# Designing a minibinder against HypA

A glutamate at the end of a β-strand marks this site on hydrogenase maturation factor HypA from Bacteroidota. The starting 75-residue minibinder pairs a strand with that one and lays a helix against a neighboring target helix. Every structure here is computed, and every effect on binding is a prediction, not a measurement.

Target sequence: MHELSIAISIVDTAIKQATLASATRVSEVELDIGTHSGIEYESLEFALGVAAKDTMLEETLFRINRVEPVAECPACEHLYTPEGMFSYCPKCKEQGIRLIQGTELQIKSLLVEQNE

Starting binder: QEVRARLGDLTIVITITLERVDEDGRRRARIIFPYRVYDENGNEIRNLDGQTSLELQRFALRALAAAAERARRRQ

Predicted starting complex, target first:
Amino acid sequence: MHELSIAISIVDTAIKQATLASATRVSEVELDIGTHSGIEYESLEFALGVAAKDTMLEETLFRINRVEPVAECPACEHLYTPEGMFSYCPKCKEQGIRLIQGTELQIKSLLVEQNE
Amino acid sequence: QEVRARLGDLTIVITITLERVDEDGRRRARIIFPYRVYDENGNEIRNLDGQTSLELQRFALRALAAAAERARRRQ
């Protein structure tokens, strides 16, 4: 949806952190991205390549970890994999859903090359 | 190193670890910076939307950079 602006934010953050670590190049960026984050993976991958061009992230490998959703039933606290946002708890059949993972969008790690 | 940053009612805790991964004569390091977000009662918030999550991570990393700069100046 706004994958280019998100890609720019990721690249900017990676550059700043790599610079603070006195790196000259970033060879890998690891991302945790939930399947319910609202991100289209292929669009983000393309946008990341565009944003990284002519930076210390050029030719960086972007490793995207897809984080599967886990819901907790608000009534019985059973953990389950939801089907959409309106799933029933498979144990007690109560409506209501509370995701405890699956919406992530974060930089998990950087692999950097350092002088000397 | 652990940094705690506040934004409104939220507390963001970020930890930065640097691990050497020198291989084949190249000096390389992996920077790992997991973060956690807590509400005013200390409960972890795990269901933030992705764009908000990234912005909070960026906020906490800026606070860490400022803390590191202050530490260098005291030397």

All mutations are in the binder. Each design is made from, and compared with, the best so far, called the current lead.

## Design 1

What does I16V/R30M do to the starting binder?

Prediction: It is predicted to improve binding and becomes the current lead. Strand residue Arg30 forms a salt bridge with target Glu28 but also lies near the like charge of target Arg63. Methionine drops both interactions while still resting on target Ser109 and Leu111, and binder Arg28 gains a salt bridge to target Glu113. Relief of repulsion may help, though Val16, which only grazes the target, could contribute.

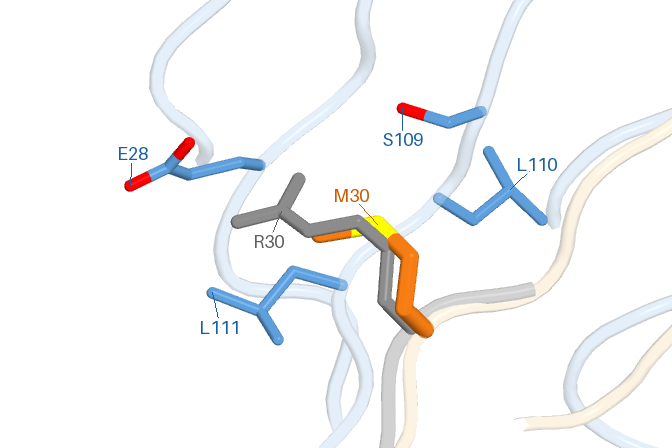
R30M beside target Glu28, Ser109, Leu110 and Leu111, with the old side chain gray, the new one orange and target residues blue. Only one of the repeated predictions is pictured each time, with dashes for its possible hydrogen bonds; the description keeps to bonds found in a majority of the models.

## Design 2

How does R28Y/I31V, in the pairing strand, fare?

Prediction: The pair is predicted to be strongly deleterious. Tyr28 gives up arginine's contacts with target Leu111 and Glu113, meeting Val112 and Gln114 instead. Val31 loses isoleucine's packing against target Leu110 and Val112, and the backbone hydrogen bond to Leu110 passes to binder Met30. The strand pairing appears to slip, and either mutation could be responsible.

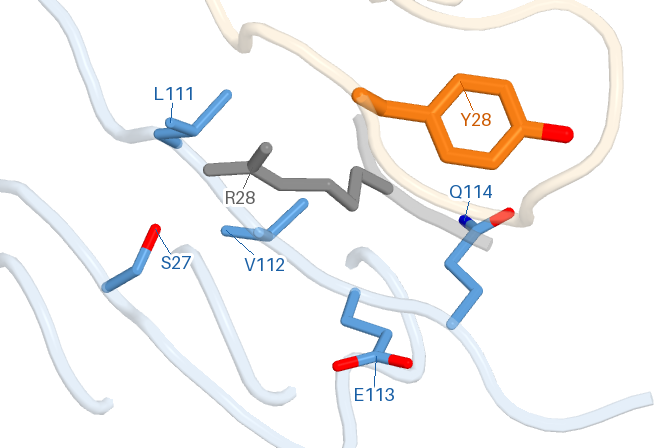
R28Y with target Leu111, Val112, Glu113 and Gln114.

## Design 3

What follows from R20E/L48S?

Prediction: Binding is predicted to be greatly impaired. Strand residue 20 loses only a glancing contact with target Gln114, and loop residue 48 keeps its backbone hydrogen bond to target Thr103. These contacts do not explain so large an effect.

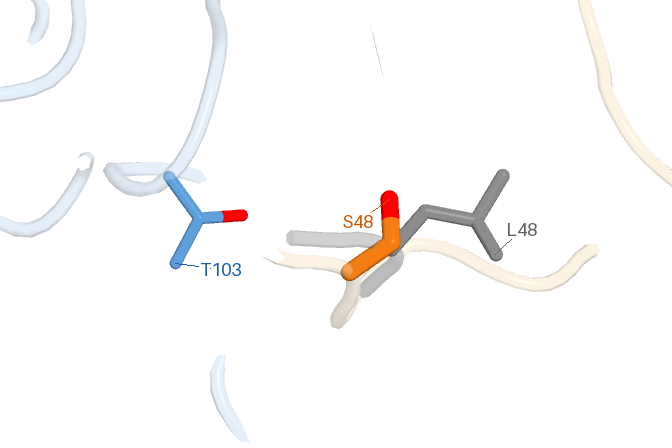
L48S with target Thr103.

## Design 4

What is the effect of R28E/I32A?

Prediction: This pair is predicted to be neutral, so the current lead stays. Glu28 gives up the salt bridge to target Glu113 and the packing on Leu111, while strand residue 32 remains marginal to the interface. Arginine's salt bridge therefore seems dispensable.

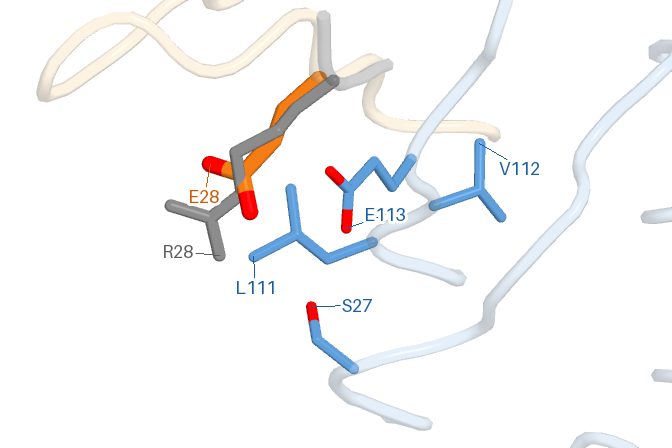
R28E with target Ser27, Leu111, Val112 and Glu113.

## Design 5

How does the binder helix respond to Q57G/R72L?

Prediction: A large improvement in binding is predicted, making this the current lead. Arg72 has no lasting target contact, whereas leucine lies against target Thr19 and Leu20, a good match for a nonpolar side chain. Gly57 gives up glutamine's packing and hydrogen bond with target Ile107. Nearby, binder Ser53 takes over hydrogen bonding to target Thr103 from residues 48 and 50. Removing the side chain may let the helix settle differently, but the two mutations' shares cannot be separated.

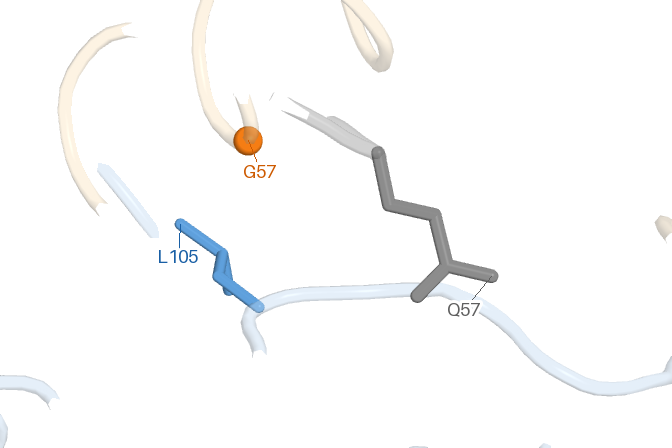
Q57G near target Leu105, with the old binder laid onto the new pose.

## Design 6

What happens with Q1A/A71W?

Prediction: The design is predicted to be deleterious. Helix residue 71 touches target Leu20 as either alanine or tryptophan, so the large ring finds no new partner. Residue 1 loses a faint contact with the same leucine. Contacts are gained elsewhere, leaving the decline unexplained.

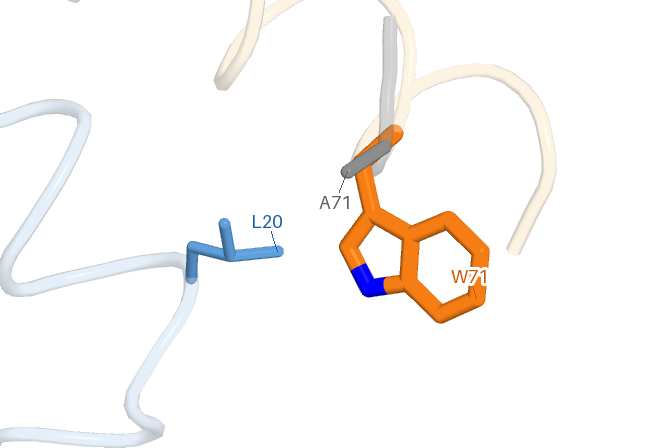
A71W with target Leu20.

## Design 7

What does R58K/L64E do in the helix?

Prediction: It is predicted to impair binding. Lys58 still touches target Ile6 but lacks arginine's hydrogen bond to Ser5. Glu64 loses leucine's packing on target Thr13, where a charge may fit poorly. Binder Phe33 also loses its backbone hydrogen bond to target Lys108.

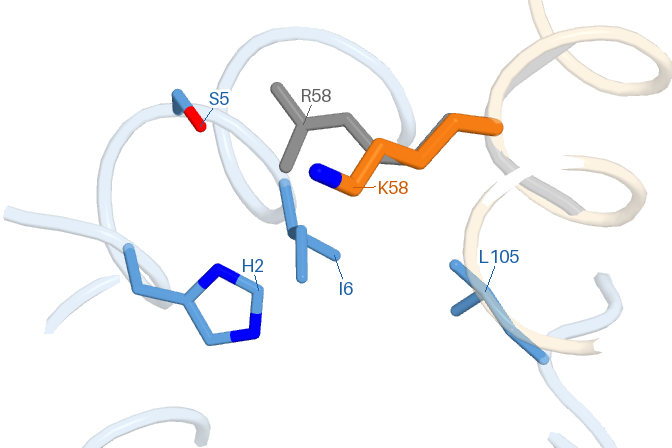
R58K with target His2, Ser5, Ile6 and Leu105.

## Design 8

How does I45V/S53R compare with the current lead?

Prediction: Little change in binding is predicted, and neither mutation is kept. Loop residue 45 stays clear of the target. In the helix, Arg53 trades serine's hydrogen bonds to target Thr103 for one to the Ile100 backbone and a salt bridge with Glu104. Binder Arg58 meanwhile loses its bond to target Ser5, so gains and losses may cancel.

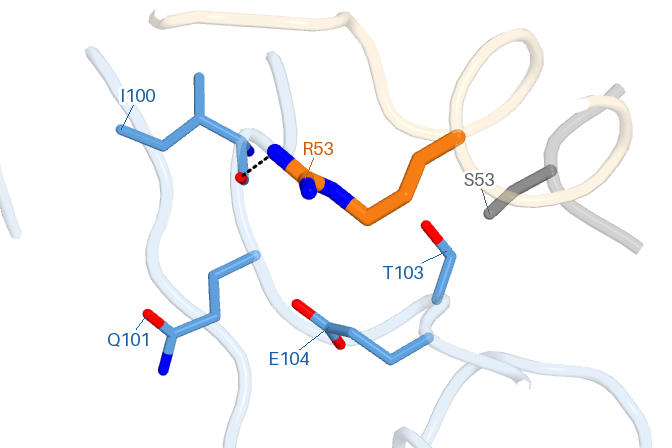
S53R with target Ile100, Gln101, Thr103 and Glu104.

## Design 9

What comes of A29G/L61T?

Prediction: These mutations are predicted to be deleterious. Helix residue Leu61 reaches target Ile10, Thr13 and Ile107, bridging the target's helix and strand. The smaller, more polar threonine meets Ser9 and Thr13 but neither isoleucine, probably weakening hydrophobic packing. Gly29 keeps its backbone hydrogen bond to target Val112, though glycine may loosen the strand.

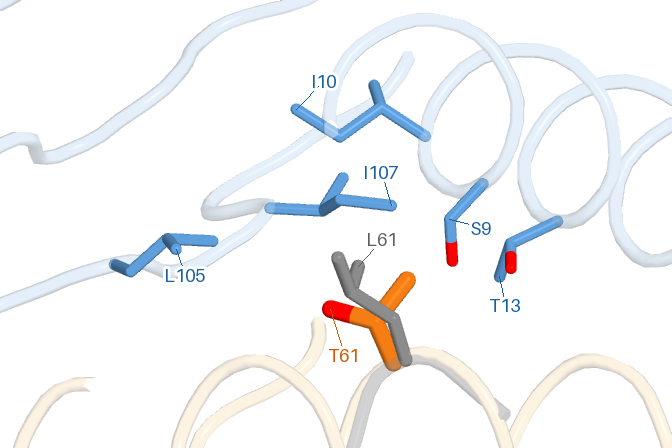
L61T with target Ser9, Ile10, Thr13, Leu105 and Ile107.

## Design 10

What does L72V/Q75Y do at the binder's C-terminus?

Prediction: Weaker binding is predicted. Val72 keeps target Leu20 but loses Thr19, suggesting that leucine's extra reach matters. Tyr75 makes no lasting contact, where glutamine brushes target Leu20.

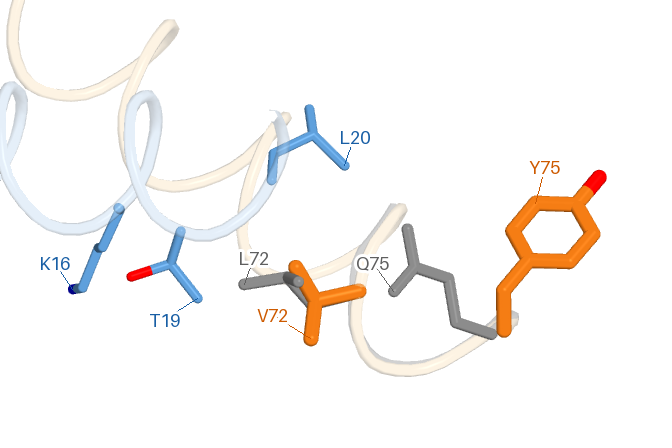
L72V/Q75Y with target Lys16, Thr19 and Leu20.

## Design 11

How does R27Q/Y35S turn out?

Prediction: It is predicted to impair binding severely. Loop residue Gln27 keeps the backbone hydrogen bond to target Gln114 and contact with Glu116, though it no longer packs against Gln114. Strand residue Tyr35 rests on target Gln106, which serine scarcely reaches. Losing the ring may be the greater cost, and binder residues 30, 53 and 54 also shed packing.

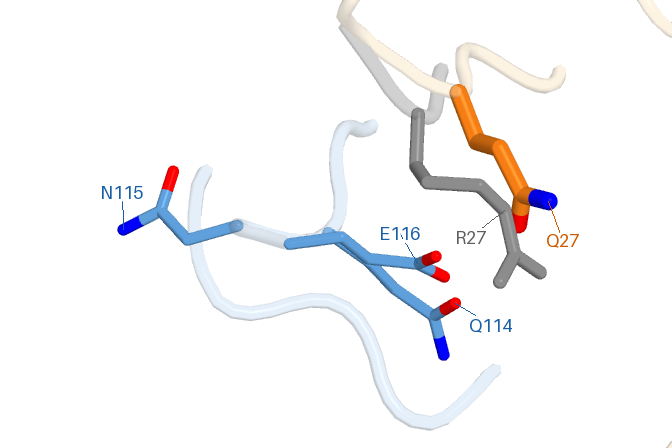
R27Q with target Gln114, Asn115 and Glu116.

## Design 12

What is the result of Q1L/L61F?

Prediction: The combination is predicted to be deleterious. Phe61 retains target Ile10 and Ile107 and adds Ser9, Leu105 and Gln106, but both it and binder Ala65 lose side-chain packing on target Thr13. Residue 1 stays peripheral. Together with design 9, this suggests that leucine's size and shape suit position 61.

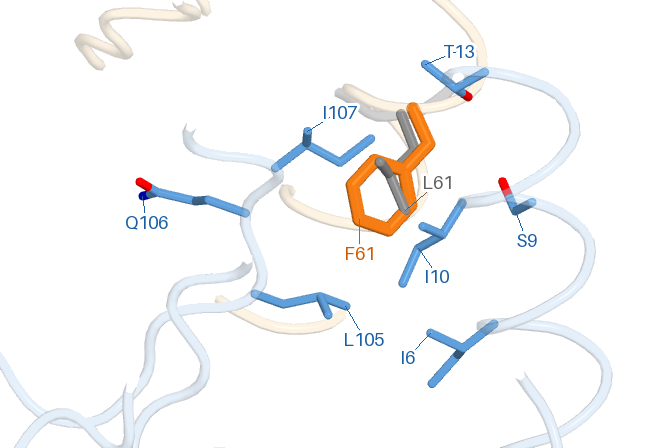
L61F with target Ile6, Ser9, Ile10, Thr13, Leu105, Gln106 and Ile107.

## Design 13

How does R46F/L64F affect binding?

Prediction: A strongly deleterious effect is predicted. Loop residue 46 only skims target Leu99 and Ile100 in either form. Phe64 lies against target Thr13 and Gln17 but loses leucine's backbone hydrogen bond to Gln17. The ring may crowd the helices, though the contacts hardly account for the size of the drop.

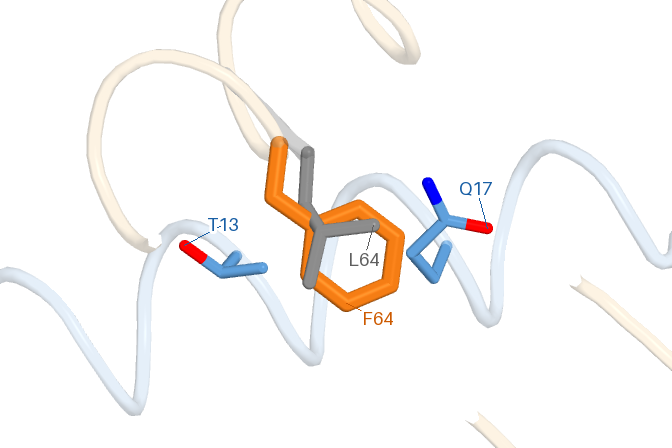
L64F with target Thr13 and Gln17.

## Design 14

What do the strand mutations I31L/Y35F bring?

Prediction: They are predicted to be neutral and are not carried forward. Leu31 keeps its packing and backbone bond with target Leu110, exchanging Val112 for Gln17 and Ala21. Phe35 rests on target Gln106 as tyrosine does, so the hydroxyl appears unnecessary.

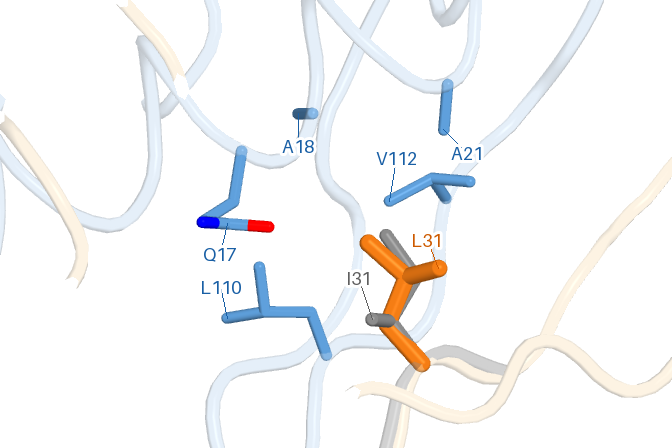
I31L with target Gln17, Ala18, Ala21, Leu110 and Val112.

## Design 15

Where does R27Q/G50K stand?

Prediction: Predicted binding is essentially unchanged, and the current lead stays. Gln27 keeps its backbone bond to target Gln114 but loses Glu116, while helix residue Lys50 adds contact with target His36 and Ser37. Unless lysine is compensating, R27Q is tolerated, which points to Y35S as the main liability in design 11.

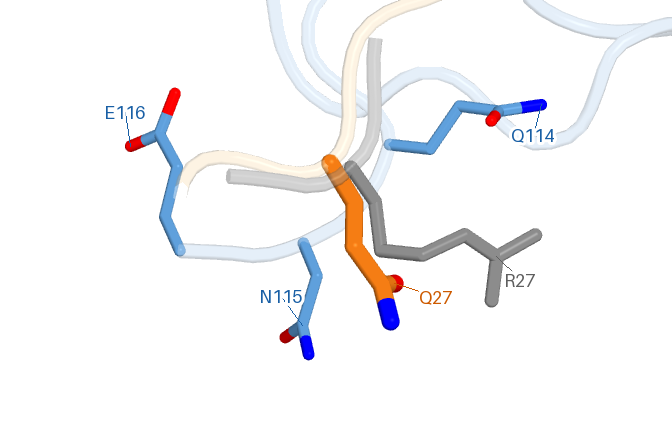
R27Q beside target Gln114, Asn115 and Glu116.

## Design 16

What does A29M/A65W do?

Prediction: The effect is predicted to be neutral, so neither mutation is adopted. In the strand, Met29 adds packing on target Val112. In the helix, Trp65 extends beyond target Thr13 to Asp12 and Lys16, but binder Glu69 loses its packing on that lysine. The added bulk seems to fit without net benefit.

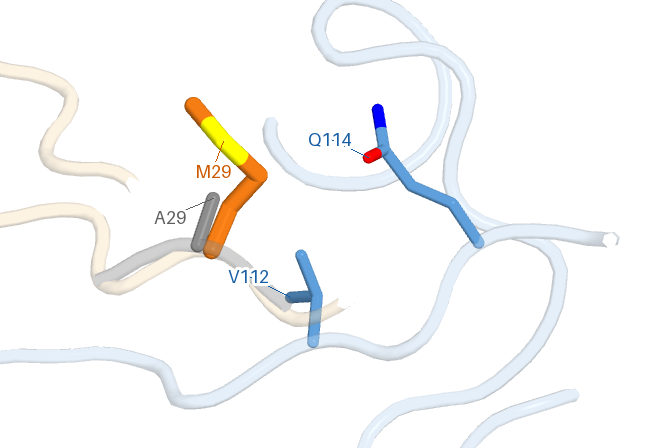
A29M with target Val112 and Gln114.

## What HypA asks of a binder

The best overall is design 5, carrying I16V/R30M/Q57G/R72L. Its modelled interface is confident, and it is predicted to bind far better than the starting binder.

Final binder: QEVRARLGDLTIVITVTLERVDEDGRRRAMIIFPYRVYDENGNEIRNLDGQTSLELGRFALRALAAAAERALRRQ

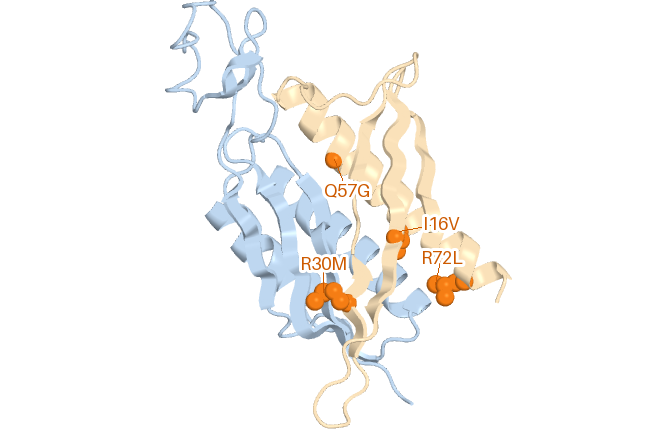
The final complex, with the target pale blue, the binder pale orange and side chains that differ from the start as orange spheres.

The predictions favor backbone pairing from binder residues 27, 29, 31 and 33 to target Gln114, Val112, Leu110 and Lys108. Around that pairing, they favor uncharged methionine at 30, isoleucine or leucine at 31, and an aromatic ring at 35 against target Gln106.

On the binder helix, they favor leucine at 61 between target Ile10 and Ile107, at 64 against Thr13, and at 72 against Thr19 and Leu20. Gly57 accompanies the largest gain, and Arg58 supplies a hydrogen bond to target Ser5.

The predictions disfavor designs that shrink residue 31, 35, 61 or 72, put a ring at 28, 61, 64 or 71, place a charge at 64, or carry R20E/L48S. Because the mutations come in pairs, these preferences remain inferences. An extra salt bridge or a larger contact patch does not reliably improve predicted binding.